The starting design was a 118-residue nanobody set against ParE3, a toxin from Hyphomicrobiales bacteria.

Target sequence: MAAQLFFTEAAQADLDQLFAWIAARAGEERARAYVGRIERACHGLLPFPQPVTARDDVRPGLRIVGFERRVSIAFTVRGGDVIVLRILYAGRNLGGAFGPEA

Starting nanobody: QVQLQESGGGLVQAGGSLRLSCAASAALSRFYVVGWYRQAPGKERAAAAAALDDGRTRAADSVKGRFTISRDNAKNTVYLQMNSLKPEDTAVYYCAASRGGRSGKYYWGQGTQVTVSS

All structures and binding changes described here were predicted by computer, not observed.

The nanobody lay across a target helix and its neighbouring loop and strand. Along the helix, binder Tyr32 in CDR1 rested on target Glu39, Arg40 and His43, while binder Asp53 in CDR2 formed a salt bridge with Arg40. Binder Ala47 and Ala50 covered the target's loop at Pro47 and Phe48. In CDR3, Arg102 paired with target Asp16 and Glu39, Gly104 bonded backbone to backbone with Leu5 of the target's strand, and Tyr106 leaned on target Leu46. Each new design placed replacements in the best nanobody so far, called the template.

The Y32L+L52H variant, modelled in complex with the target, was seemingly a weaker binder than the start. Binder Tyr32 had spread its ring across the helix, and Leu52 had grazed target Gly44. The variant could not be placed reliably, so its contacts are unknown, though a leucine would be expected to cover less of the helix.

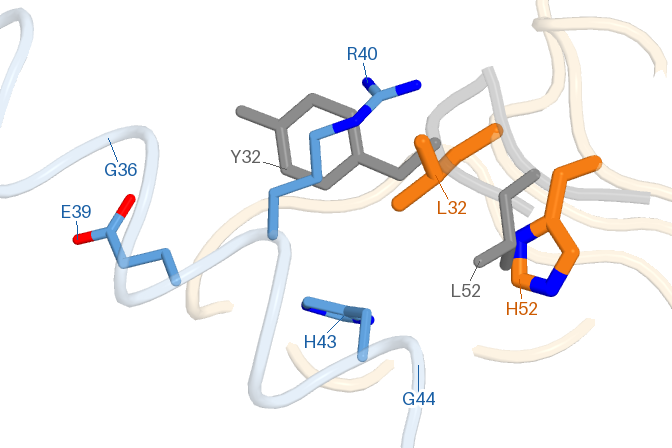
Y32L+L52H beside target Gly36, Glu39, Arg40, His43 and Gly44, with old side chains gray, new ones orange and target residues blue. These views use one predicted model apiece and draw its polar contacts as dashes; some don't hold up in repeat predictions, and the text doesn't count them.

Carrying L52V+G100D, the binder was predicted to be impaired relative to the template. The original residues only brushed the target, Leu52 at Gly44 and Gly100 at His43, and no trustworthy arrangement emerged for their successors. Losing a glycine may have restricted the shape of CDR3, but the contacts do not settle the cause.

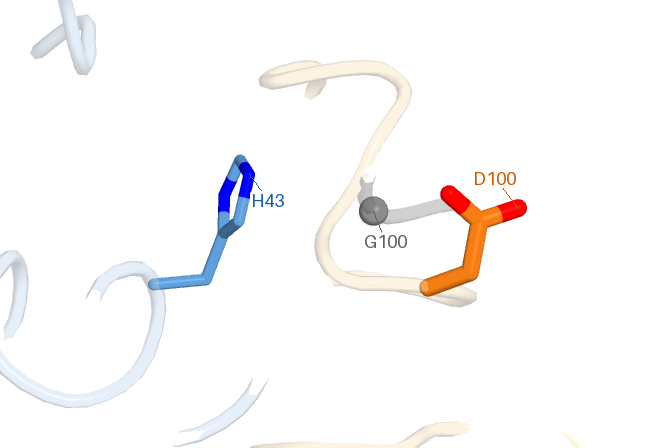
G100D next to target His43.

The F31L+Y106L design was built from the template and was computed to be much the stronger binder. Position 31 had no stable contact before or after. Binder Leu106 kept the tyrosine's contact with target Leu46, and added both packing and a backbone-to-backbone hydrogen bond with target Ala3. Binder Arg102 also settled against target Glu39. Plausibly, a smaller hydrophobic side chain let CDR3 lie closer to the target's strand, although the replacements were not tested separately. Both entered the template.

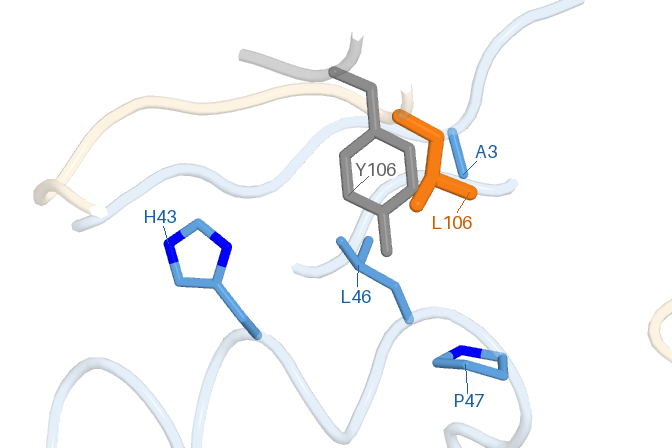
Y106L among target Ala3, His43, Leu46 and Pro47.

Modelled with the target, D53T+A59V seemed no different as a binder, and the template stayed. Thr53 gave up the salt bridge and only skimmed target Arg40, while binder position 59 remained at the fringe of target Phe48. Binder Trp108 picked up contact with target Met1. The salt bridge therefore looked dispensable, or at least easily offset.

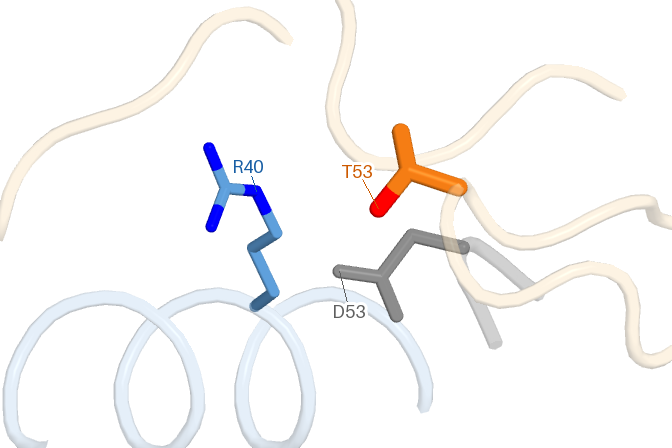
D53T beside target Arg40.

With R102P+L106V, predicted binding fell far below the template's, and the model found no dependable placement. Binder Arg102 had packed against target Phe7 and Leu15, bonded to the Gln12 backbone and paired with Asp16 and Glu39. Proline has neither that reach nor that charge, and valine might not bridge target Ala3 and Leu46 as Leu106 had. Either could have done the damage.

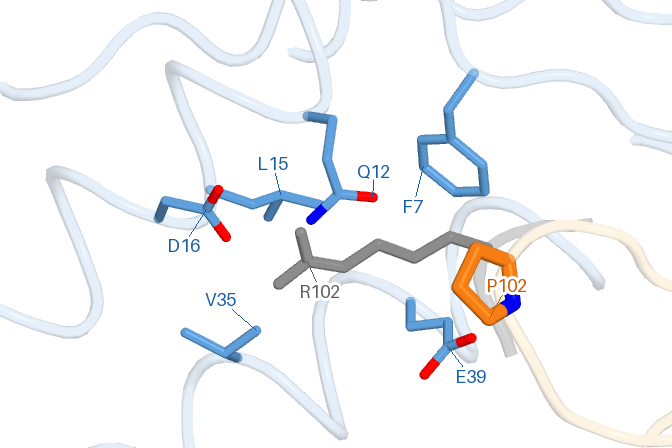
R102P with target Phe7, Gln12, Leu15, Asp16, Val35 and Glu39.

R58T+S98E, made from the same template, was the weaker binder in the prediction. Thr58 still touched target Phe48, and Glu98 kept the hydrogen bond to target His43 while reaching Leu46. The losses lay elsewhere: binder Tyr32 and Arg102 stopped packing against target Glu39, and Arg102 also left Phe7. A longer side chain at 98 may have nudged the loops out of position.

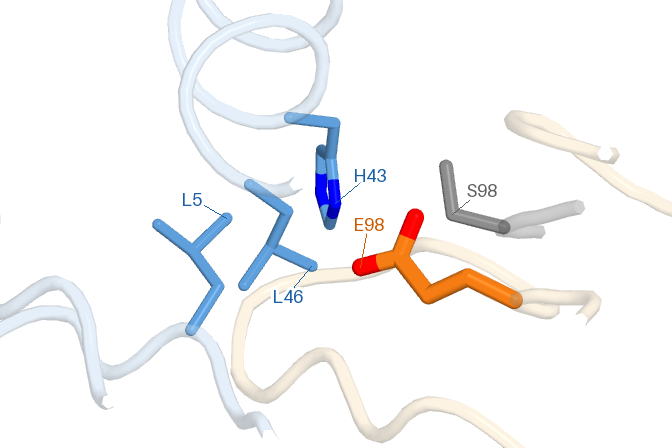
S98E near target Leu5, His43 and Leu46.

The modelled Y32K+L106K variant appeared a far weaker binder than the template. Its position on the target was uncertain, leaving only chemistry as a guide. Lys32 would put a positive charge where tyrosine had met target Arg40, and Lys106 would bring another to the nonpolar patch of target Ala3 and Leu46.

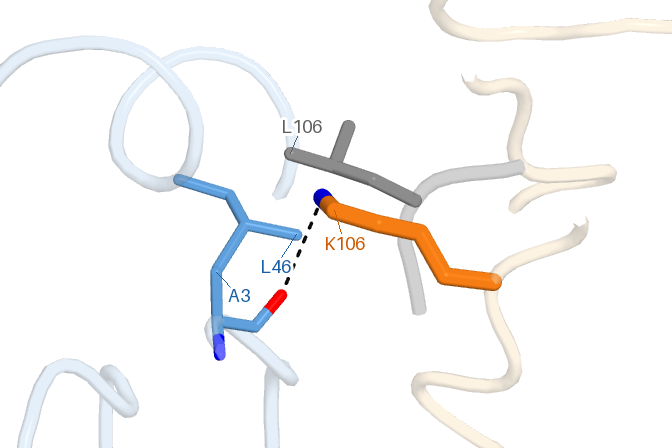
L106K beside target Ala3 and Leu46.

Carrying S98D+R102Y, the binder was essentially unchanged in predicted binding, and neither replacement was kept. Asp98 preserved the serine's hydrogen bond and packing with target His43. Tyr102 lost the arginine's salt bridges but lay against target Phe7, Gln12, Leu15 and Glu39, and its backbone bonded to that of Phe7. The backbone of binder Gly101 also gained a bond to Glu39. These gains may have made up for the missing charge.

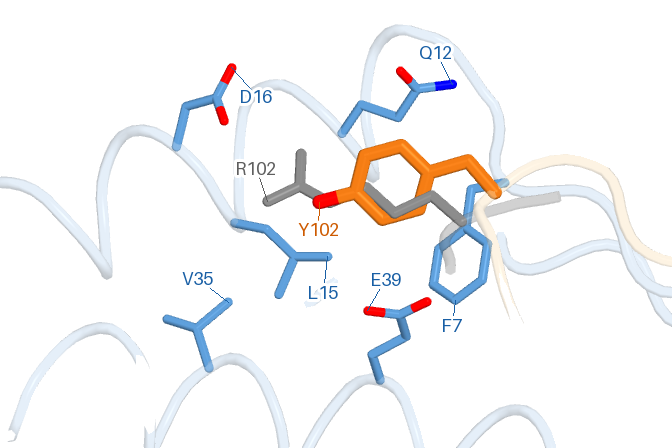
R102Y among target Phe7, Gln12, Leu15, Asp16, Val35 and Glu39.

The V33E+D53A design came from the template and was expected to bind more weakly. Binder Val33 had touched target His43 and Pro47, whereas Glu33 kept only Pro47. Ala53 still met target Arg40, without the salt bridge. Since losing that bridge had been tolerated earlier, suspicion fell on position 33.

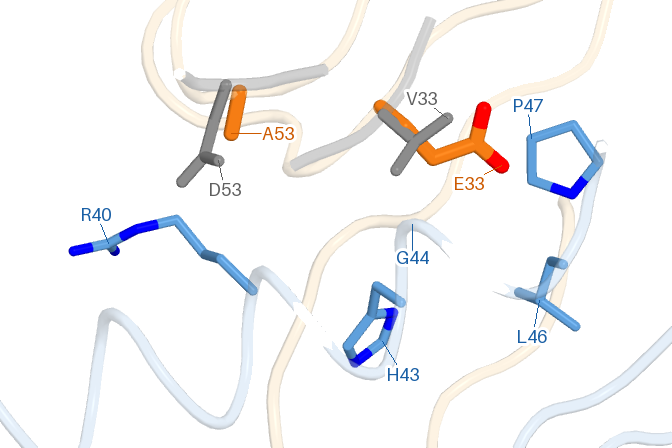
V33E+D53A with target Arg40, His43, Gly44, Leu46 and Pro47.

In the modelled complex, V33F+S103A looked weaker than the template. Phe33 retained target His43 and Pro47 and added Leu46, while Ala103, like the serine, hardly met target Leu5. Binder Arg102 even gained a backbone bond with target Phe7. These contacts do not explain the decline, though the ring may have been too bulky for the site.

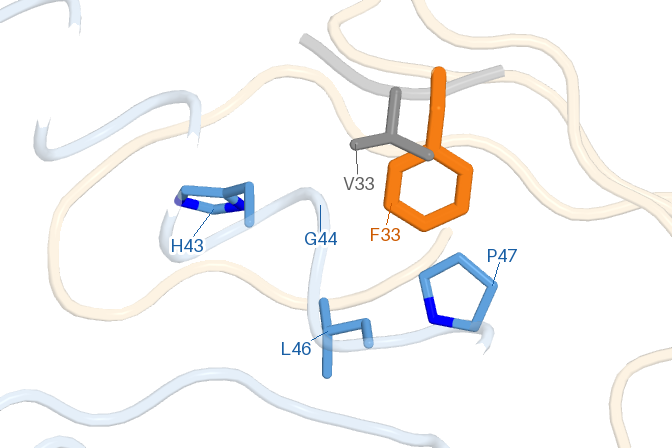
V33F against target His43, Gly44, Leu46 and Pro47.

With D53N+R99E, computed binding stayed about level, so the template was retained. Asn53 rested on target Arg40 without a salt bridge, again suggesting that a charge at 53 was optional. Binder position 99 made only glancing contact with target His43 either way, which may be why it tolerated a charge reversal.

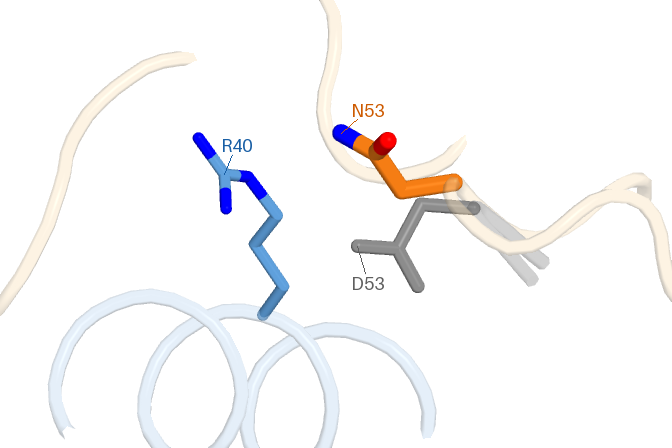
D53N next to target Arg40.

Built on the template, V33Q+R102Y was predicted to be the weaker binder. Tyr102 again traded salt bridges for a backbone bond with target Phe7, and binder Gly101 again bonded to target Glu39. Gln33, like glutamate before it, held target Pro47 but lost His43. Tyr102 had been tolerated in another pairing, so the likelier reading is that position 33 preferred compact valine to anything longer, whether charged, polar or aromatic.

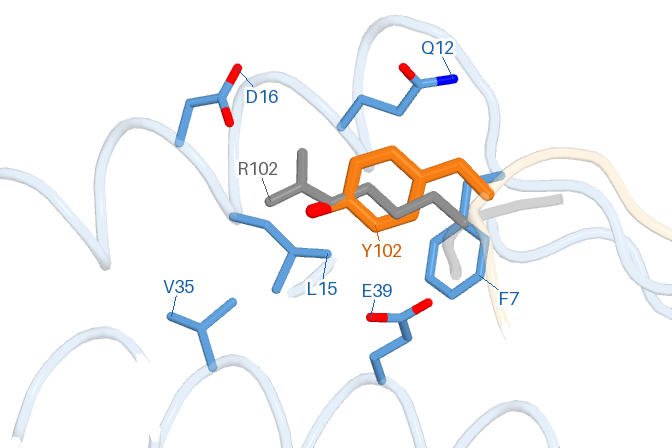
R102Y surrounded by target Phe7, Gln12, Leu15, Asp16, Val35 and Glu39.

The G101R+S103T variant, modelled on the target, was seemingly a stronger binder and became the template. Arg101 made the same backbone hydrogen bond to target His43 as glycine had, and Thr103 remained marginal at target Leu5. Binder Arg102 gained packing with target Gln12, while binder Tyr32 lost it with Glu39. The local contacts offer little explanation, but both new residues restrict the backbone more than the old ones and might have steadied CDR3.

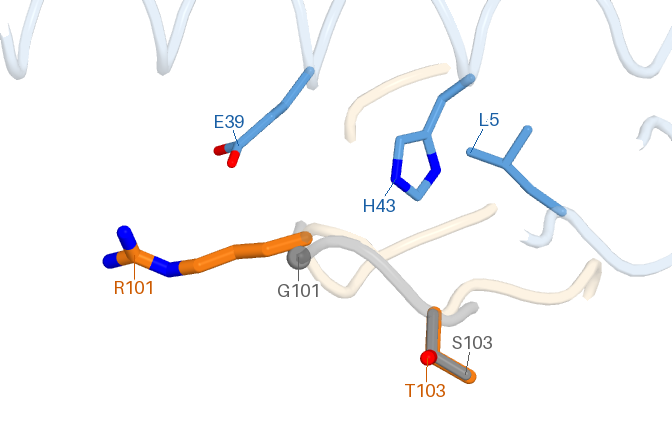
G101R+S103T near target Leu5, Glu39 and His43.

Carrying R101G+L106Y, the binder was severely impaired in the prediction compared with its new template. Both replacements restored starting residues. Gly101 kept the bond to target His43, but Tyr106 lost the backbone bond to target Ala3 while staying on Leu46. Binder Leu52, Asp53 and Lys105 also lost their packing with target Gly44, Arg40 and Gln4, respectively. This fitted the idea that leucine helped seat the nanobody, though the glycine may have shared the blame.

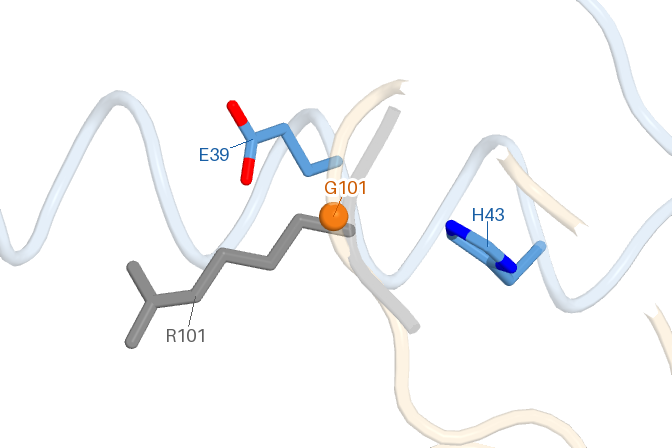
R101G beside target Glu39 and His43.

K105G+L106Y was derived from the template and was computed to bind far more weakly. Binder Lys105 had rested on target Gln4, next to the bond between binder Leu106 and target Ala3. The variant had no reliable structure on the target, but a flexible glycine and a bulky tyrosine could together have loosened this pairing along the strand.

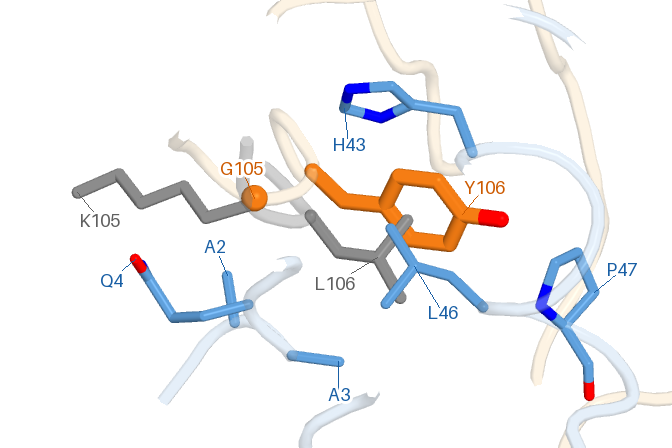
K105G+L106Y with target Ala2, Ala3, Gln4, His43, Leu46 and Pro47.

Modelled in the complex, Y32D+D53F appeared a stronger binder than the template, and both replacements were kept. Asp32 maintained packing with target Arg40 and His43 and took over the Arg40 salt bridge from position 53. Phe53 spread across target Arg37, Arg40 and Ala41. The backbones of binder Ser29 and Leu31 gained hydrogen bonds to Arg40, and binder Arg102 bonded to the backbone of target Gln12. The replacements may have cooperated, with CDR1 holding the charged tip of Arg40 while the ring covered the helix beside it.

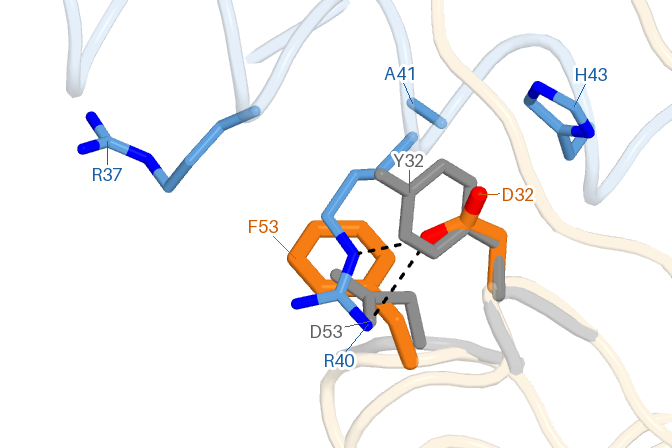
Y32D+D53F against target Arg37, Arg40, Ala41 and His43.

That design was the best overall. It carried F31L+Y32D+D53F+G101R+S103T+Y106L, had a confidently modelled interface and was predicted to bind far better than the start.

Final nanobody: QVQLQESGGGLVQAGGSLRLSCAASAALSRLDVVGWYRQAPGKERAAAAAALFDGRTRAADSVKGRFTISRDNAKNTVYLQMNSLKPEDTAVYYCAASRGRRTGKLYWGQGTQVTVSS

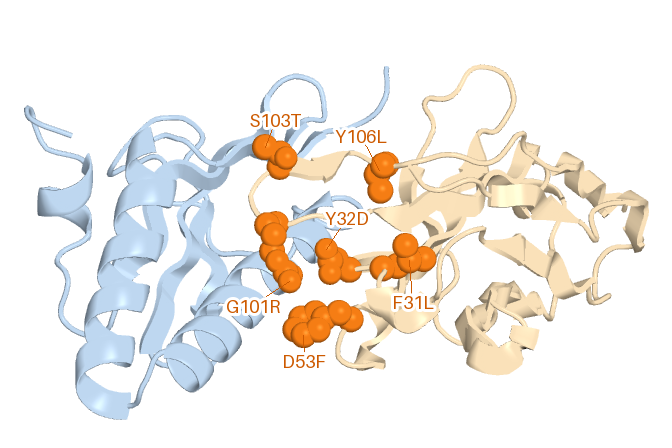
The whole final complex, with the target pale blue, the binder pale orange and side chains that differ from the start as orange spheres.

For a ParE3 binder, the predictions favored a CDR3 running along the target's N-terminal strand, with the backbones of binder Gly104 and Leu106 bonded to target Leu5 and Ala3. Leucine suited position 106, where it also reached target Leu46. Binder position 102 called for a large side chain against target Phe7 and Leu15: arginine also engaged the nearby acids, and tyrosine was comparable when paired with Asp98. Arg101 and Thr103 were favored together in the same loop.

On the helix, the preferred arrangement around target Arg40 was an acid at binder position 32 with an aromatic ring at 53. Target His43 was well served by a short hydrogen-bonding residue at binder position 98 and a compact valine at 33, while binder Ala47, Ala50 and Arg58 covered the target's Pro47 and Phe48 loop.

The predictions argued against longer side chains at binder position 33, proline at 102, and tyrosine, valine or lysine at 106. Designs with leucine or lysine at 32, or glutamate at 98, also fared poorly. Because every replacement arrived with a partner, these preferences are inferences, best supported at positions 33 and 106, where the pattern recurred across different pairings.